The target is a site-specific integrase from Bacillota.

Target sequence: MRTRIYRVQLFIDYLDDYGITSLSSLTAQHLSEYTRTIAGYHKKSISAILTTLRSFLRFLYLNGYHEKDNR

Starting minibinder: MLEEAREILRVFIRELRRGNKARAAEAAYRAAREVARRTGNPEAVFLARQLLRVVFPAFEGGDFSEEDKEEALRLAERLERLLQ

Predicted complex (target, then binder):
């Protein structure tokens, strides 16, 4: 749980630094670009991070952020 | 000096009370980020992390009980007061 919260926090920090100020404007391309920034991590860690982020993006989509959700 | 974090916490409280879970989740994460960036106060950092711990399971897994909502609101209000 604490690790999953931290993974989402880091992704949001990345988006803020990248200039994305609203999660409603997220696309699959943003997730793909973030994946490139973590490409140096161990493959199992990358997989776990992406699983967490996809679950969070699914939550946003199901609760009203659906217009740009390209999971 | 922490006014942005306080404004975001007010957004969180408002959106959670209105039932706008996605906007509340975004506000919670952005508020915790502002607290972590802007203060060395360990109580503020701790409260922000506790807020995320209360809200994250509801946002990941679905159901969000009235008890969870009230705890999240209490934590957010306490954190806002601490940042004054």
């Amino acid at each position: 749980m604490r690790t999953r919260i931290y993974r989402v926090q880091l992704f949001i920090d990345y988006l803020d630094d990248y200039g994305i100020t609203s999660l409603s404007s997220l696309t699959a391309q943003h997730l793909s670009e973030y994946t490139r920034t973590i490409a140096g991590y161990h493959k199992k860690s990358i997989s776990a991070i992406l699983t967490t982020l996809r679950s969070f993006l699914r939550f946003l989509y199901l609760n009203g952020y659906h217009e740009k959700d390209n999971r | 000096m922490l006014e942005e974090a306080r404004e975001i916490l007010r957004v969180f409280i408002r959106e959670l009370r209105r039932g706008n879970k996605a906007r509340a989740a975004e506000a919670a994460y952005r508020a915790a980020r502002e607290v972590a960036r802007r203060t060395g106060n360990p109580e503020a950092v701790f409260l922000a992390r506790q807020l995320l711990r209360v809200v994250f399971p509801a946002f990941e897994g679905g159901d969000f009980s009235e008890e969870d909502k009230e705890e999240a609101l209490r934590l957010a209000e306490r954190l806002e007061r601490l940042l004054q």

All structures and binding outcomes described here are computed rather than measured.

## Variant 1

Q: The starting design has no reliable placement on the target, so its Y29 and F56 have no known partners. What do Y29H and F56W do?

A: Predicted binding is weaker. The binder remains unplaced, so contacts cannot explain why.

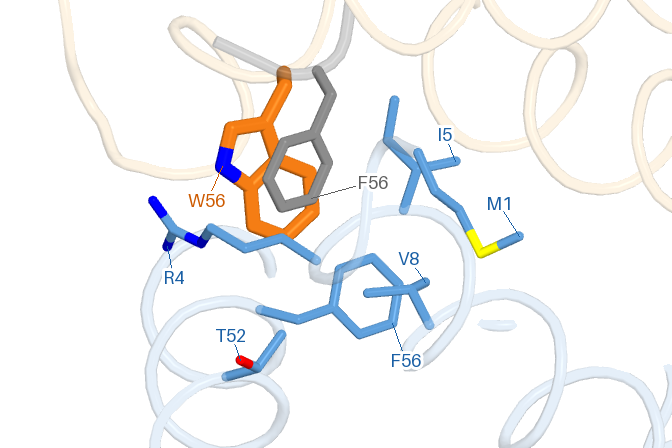
F56W near target M1, R4, I5 and V8, with the old side chain gray, the new one orange and target residues blue. In every panel, a dashed line is a polar contact in that particular model; the text follows the consensus of the predictions, so the two can differ.

## Variant 2

Q: Binder R30 also lacks defined partners. How does the starting design respond to R30N with F56W?

A: The pair is computed to be unfavorable. Again no dependable binding mode emerges, and neither swap can be blamed alone.

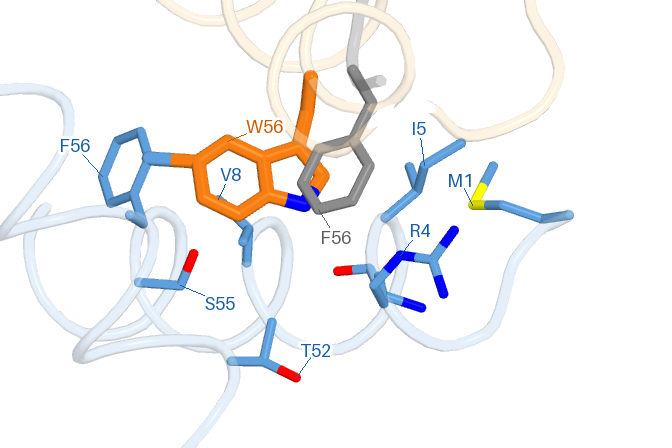
F56W near target V8, T52, S55 and F56.

## Variant 3

Q: K21R and R30I alter binder helix 2 positions with no established contacts. What follows?

A: This variant is expected to be a weaker binder than the start. Its placement stays uncertain, leaving the cause open.

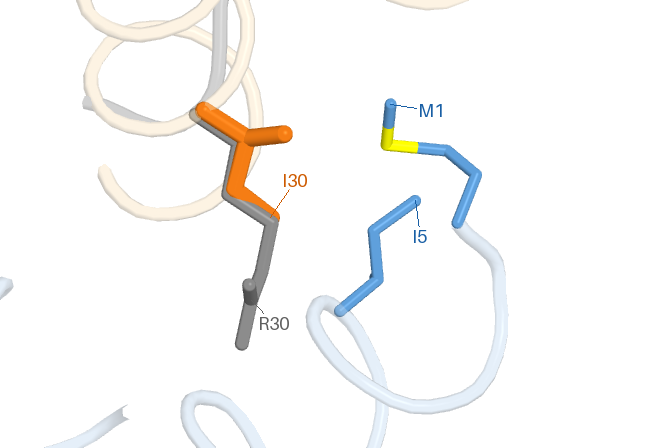
R30I near target M1 and I5, with the old binder overlaid on the new pose.

## Variant 4

Q: Binder R23 and Y29, also on helix 2, have no established contacts either. What comes of R23W with Y29F?

A: Predicted binding is far stronger, and both swaps enter the running best. The binder now settles into place: W23 rests against target S24 and Y65, while F29 sits among target I5, V8, Q9, I12 and F56, with a backbone hydrogen bond to Q9. This largely nonpolar patch may prefer a ring without tyrosine's hydroxyl, though the tryptophan could contribute too.

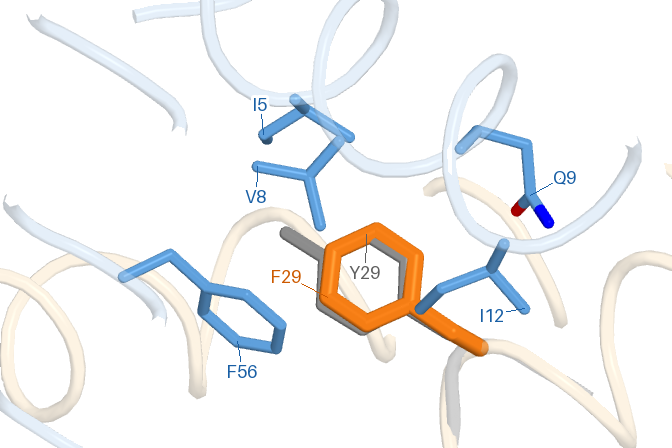
Y29F among target I5, V8, Q9, I12 and F56.

## Variant 5

Q: On binder helix 3, F56 touches target M1, R4, I5 and V8, and E60 forms a salt bridge with target R4. How do F56Y and E60L fare?

A: They are expected to reduce affinity sharply. The binder loses its defined placement. An added hydroxyl may suit the nonpolar surface poorly, but neither swap is isolated.

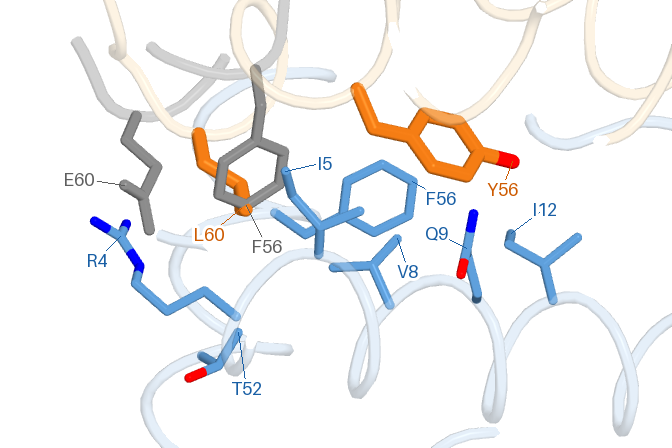
F56Y and E60L near target R4, I5, V8 and F56.

## Variant 6

Q: Binder A25 grazes target F56 and F59, while binder E60 pairs with target R4. What about A25L with E60L?

A: The combination is computed to be highly unfavorable. No trustworthy arrangement remains, so contacts offer no explanation.

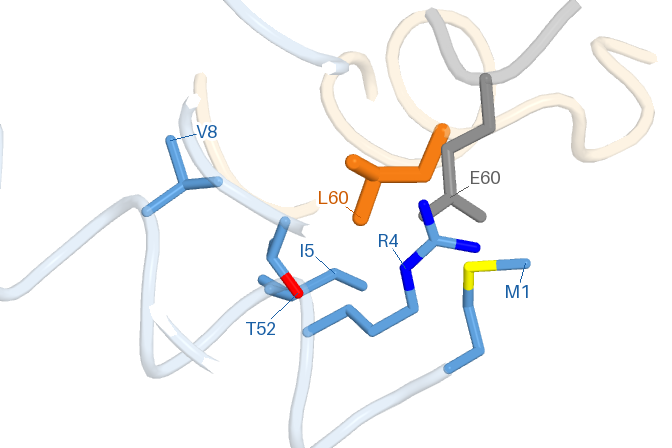
E60L near target M1, R4, I5 and V8.

## Variant 7

Q: Binder E26 meets target S22 and hydrogen-bonds to Y65 and the L23 backbone. Binder F56 covers target M1, R4, I5 and V8. What do E26A and F56L do?

A: They are predicted to diminish binding greatly. The binder no longer docks reliably, perhaps because both smaller side chains cover less surface.

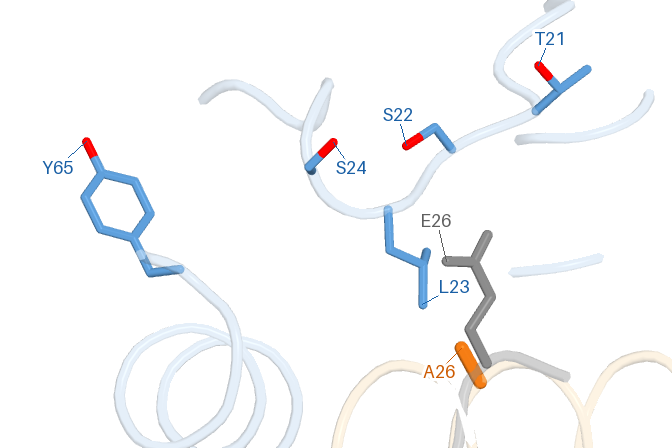
E26A near target S22, L23 and Y65.

## Variant 8

Q: Binder F29 occupies the patch around target V8 and I12. Binder R30 touches target I12, salt-bridges D16 and hydrogen-bonds to the I20 and T21 backbone. What follows F29W with R30F?

A: A much weaker binder is expected, with no settled position. Tryptophan may be too bulky here, and phenylalanine cannot reproduce arginine's polar bonds.

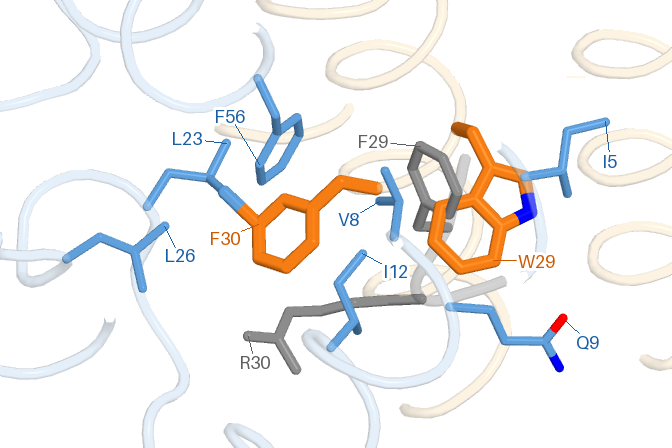
F29W and R30F near target V8, I12, L23 and F56.

## Variant 9

Q: Binder P57, in helix 3, leans on target M1. What does P57D do?

A: It is expected to reduce affinity. D57 still touches M1, and binder A22 gains a backbone hydrogen bond with target N63. However, binder K21 loses target F59, binder F56 loses target V8, and binder R33 loses its salt bridge to target D17. These indirect losses may outweigh the gain.

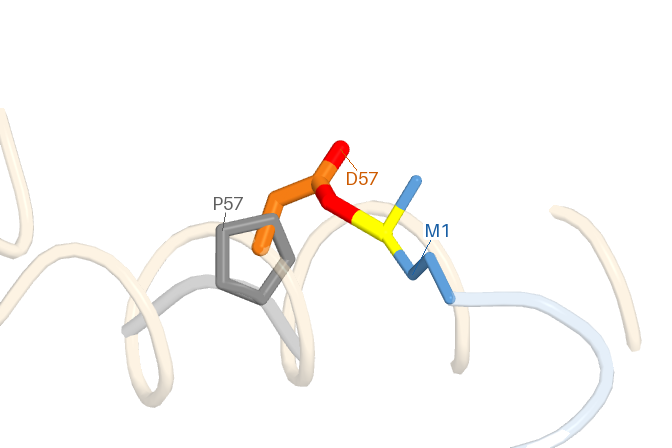
P57D beside target M1.

## Variant 10

Q: Binder F29 lies against target I5, V8, Q9, I12 and F56, and binder E60 against target R4. How does F29Y with E60F compare?

A: Predicted binding is far weaker, and the placement becomes uncertain. This fits the idea that position 29 tolerates a hydroxyl poorly, although E60F may share the blame.

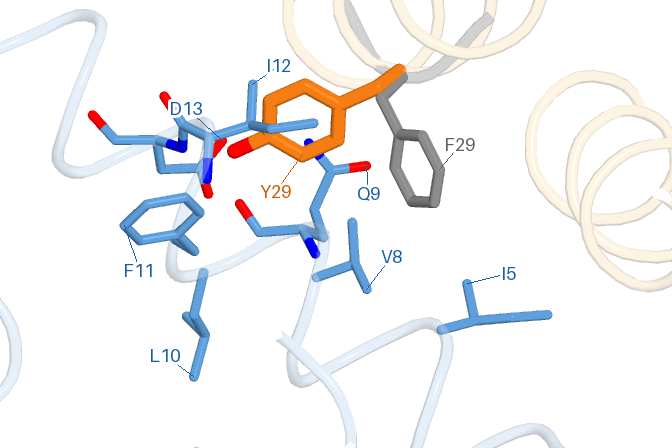
F29Y near target V8, Q9 and I12, with the variant overlaid on the earlier design's pose.

## Variant 11

Q: Binder A25 only brushes target F56 and F59, while binder E26 contacts target S22, L23 and Y65. What do A25L and E26F do together?

A: They are predicted to boost binding, and both join the running best. L25 presses against target F56 and F59, F26 lies across target I12, T21, S22 and L23, and binder W23 gains target L23. Fuller nonpolar packing probably outweighs the glutamate's hydrogen bonds and some contacts lost elsewhere, but the credit cannot be divided.

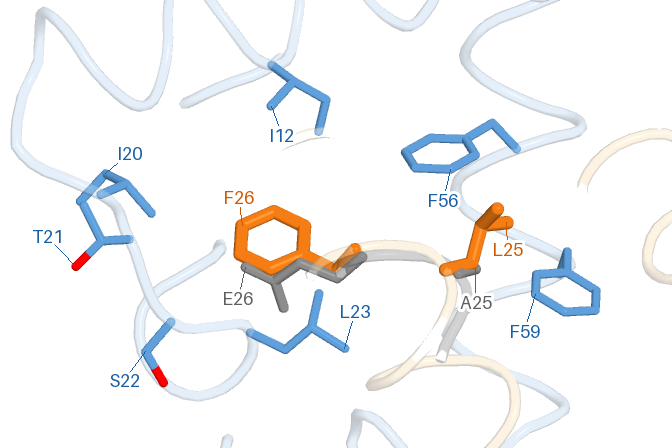
E26F and A25L against target I12, L23, F56 and F59.

## Variant 12

Q: On binder helix 2, A22 touches target L60 and N63, and R37 salt-bridges target D16. What results from A22V with R37G?

A: The pair is computed to be strongly unfavorable. V22 additionally reaches target F59 and G64, G37 holds no lasting contact, and the binder shifts, drawing its F26 and R30 off target T21. Valine may act as a wedge, while glycine removes the salt bridge and could loosen the helix.

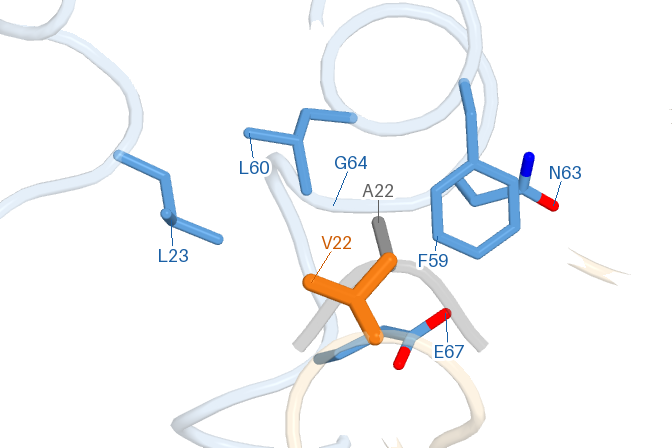
A22V near target F59, L60, N63 and G64.

## Variant 13

Q: Binder A22 sits against target L60 and N63, and binder F59 against the target's own F59. What about A22I with F59D?

A: Predicted binding is much weaker, with no dependable docking. Isoleucine may crowd a tight spot, and aspartate is probably a poor partner for an aromatic ring.

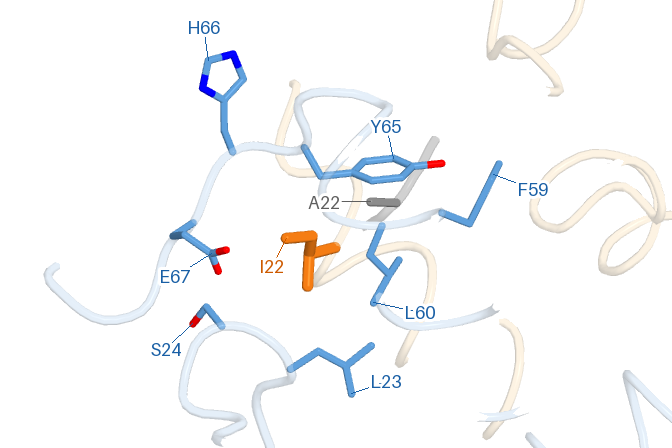
A22I near target L23, F59, L60 and Y65.

## Variant 14

Q: Binder F56 now contacts target R4, I5 and V8. What does F56Y do alone?

A: The swap is predicted to diminish binding. Y56 keeps R4 and I5 but loses V8, suggesting that the hydroxyl stops the ring from nestling into the nonpolar surface.

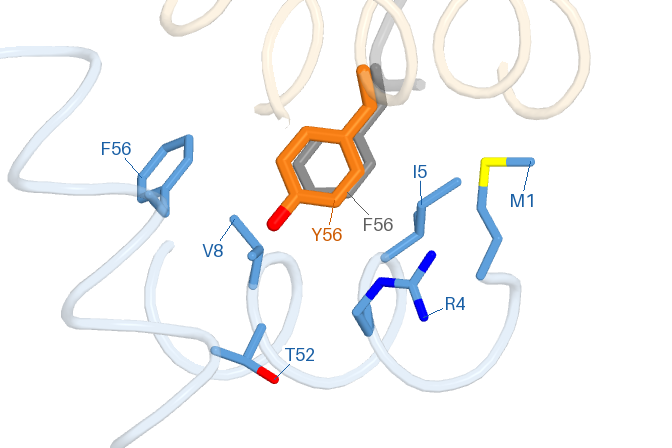
F56Y near target R4, I5 and V8.

## Variant 15

Q: On binder helix 3, R49 has no consistent partner, while F59 meets target F59. How do R49M and F59L fare?

A: They are expected to reduce affinity greatly. Binder L59 still touches target F59, and binder M49 skims target I5 and Q9. Target Q9 gains contact with binder L52 but loses its hydrogen bond with binder F29. Losing the ring-to-ring contact may matter, though these modest changes hardly explain so large a drop.

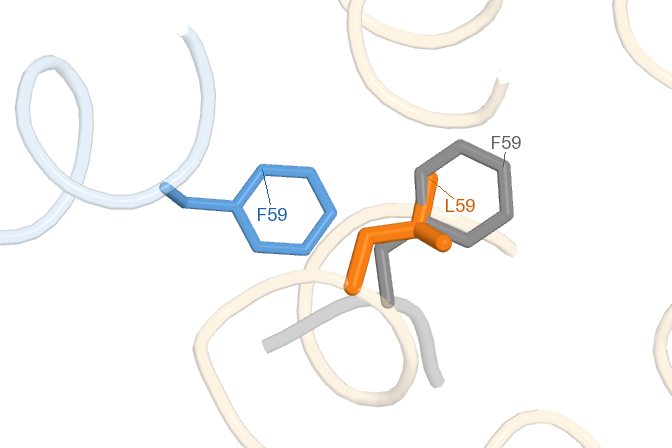
F59L beside target F59.

## Variant 16

Q: Binder A22 rests on target L60 and N63. What does A22L do by itself?

A: This variant is expected to be a far weaker binder, and it finds no reliable position. Together with the valine and isoleucine variants, it suggests there is little room for more than alanine's methyl group.

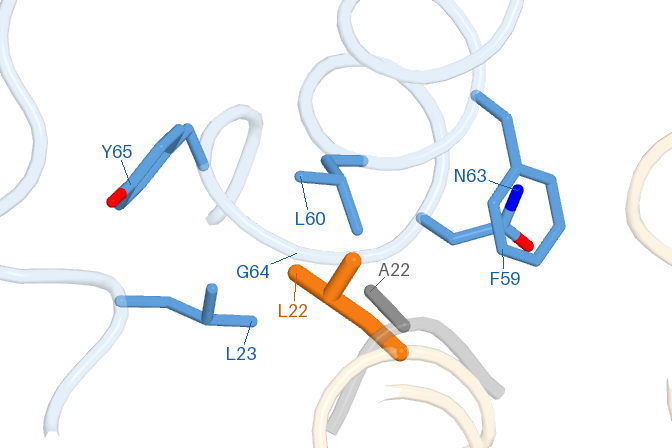
A22L near target F59, L60 and N63.

## Variant 17

Q: Binder P57 still touches target M1. What does P57D do in the current running best?

A: Predicted binding is essentially unchanged, and proline stays. D57 keeps the M1 contact without the indirect losses of variant 9, so this swap's effect seems to depend on the surrounding design.

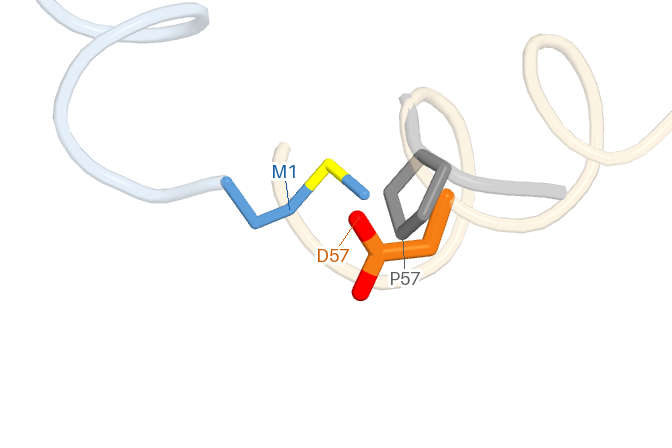
P57D next to target M1.

## Variant 18

Q: Binder F29 fills the patch around target V8, I12 and F56, whereas binder R53 just grazes target I5. What follows F29A with R53Y?

A: The swaps are predicted to diminish binding severely, and the docking becomes unreliable. Removing the central ring probably leaves a gap, although R53Y is not tested separately.

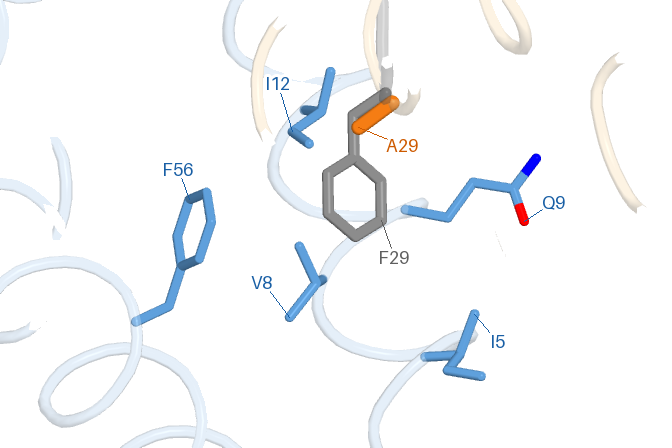
F29A among target I5, V8, Q9, I12 and F56.

## Variant 19

Q: Binder E60 lies against target R4 in a salt bridge. What does E60L do alone?

A: It is expected to enhance affinity and joins the running best. Binder L60 leaves R4 for target F59, where nonpolar packing may be worth more than the charge pair. Variants 5 and 6 carry the same swap with large predicted losses, so its benefit apparently depends on context, possibly on binder F26, which both lack.

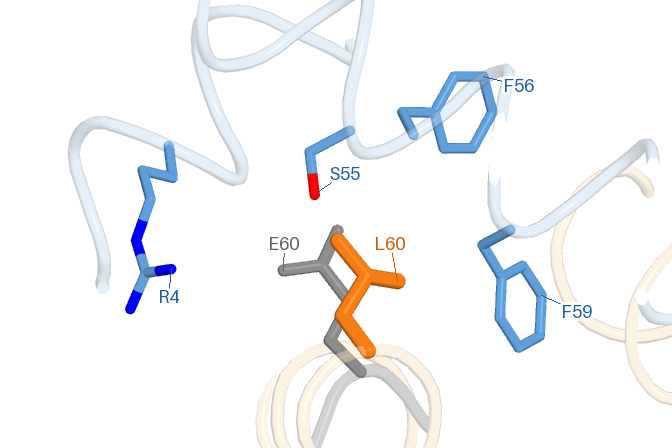
E60L near target R4, S55, F56 and F59.

## What this target wants

The best design overall carries R23W, A25L, E26F, Y29F and E60L, and its predicted binding is far stronger than the start's.

Final sequence: MLEEAREILRVFIRELRRGNKAWALFAAFRAAREVARRTGNPEAVFLARQLLRVVFPAFLGGDFSEEDKEEALRLAERLERLLQ

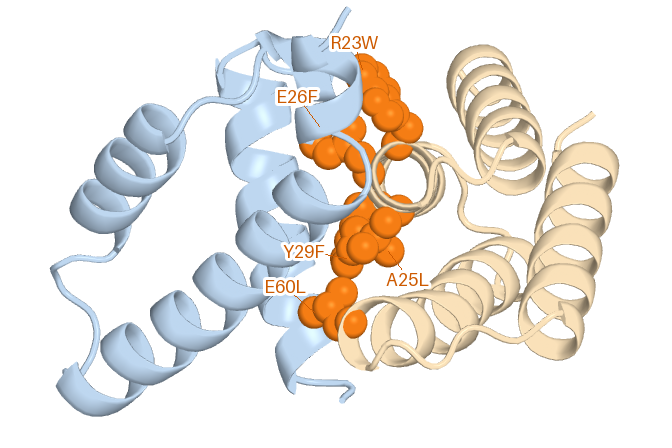
The final complex, with the target pale blue, the binder pale orange and side chains that differ from the start as orange spheres.

The predictions favor a broad nonpolar face on binder helices 2 and 3. Phenylalanines at binder positions 29 and 56 cover the target helix bearing I5 and V8. Aromatic W23 and F26 cover the region around target L23, while binder L25, F59 and L60 gather around target F59. Binder position 22 is best kept small. Binder R33 supplies a positive charge for target D13, D16 and D17, though it is never swapped.

The predictions disfavor bulk at binder position 22 and a hydroxyl at 56. Replacing binder F29, R30, R37 or F59 also looks risky, although that evidence comes only from paired swaps.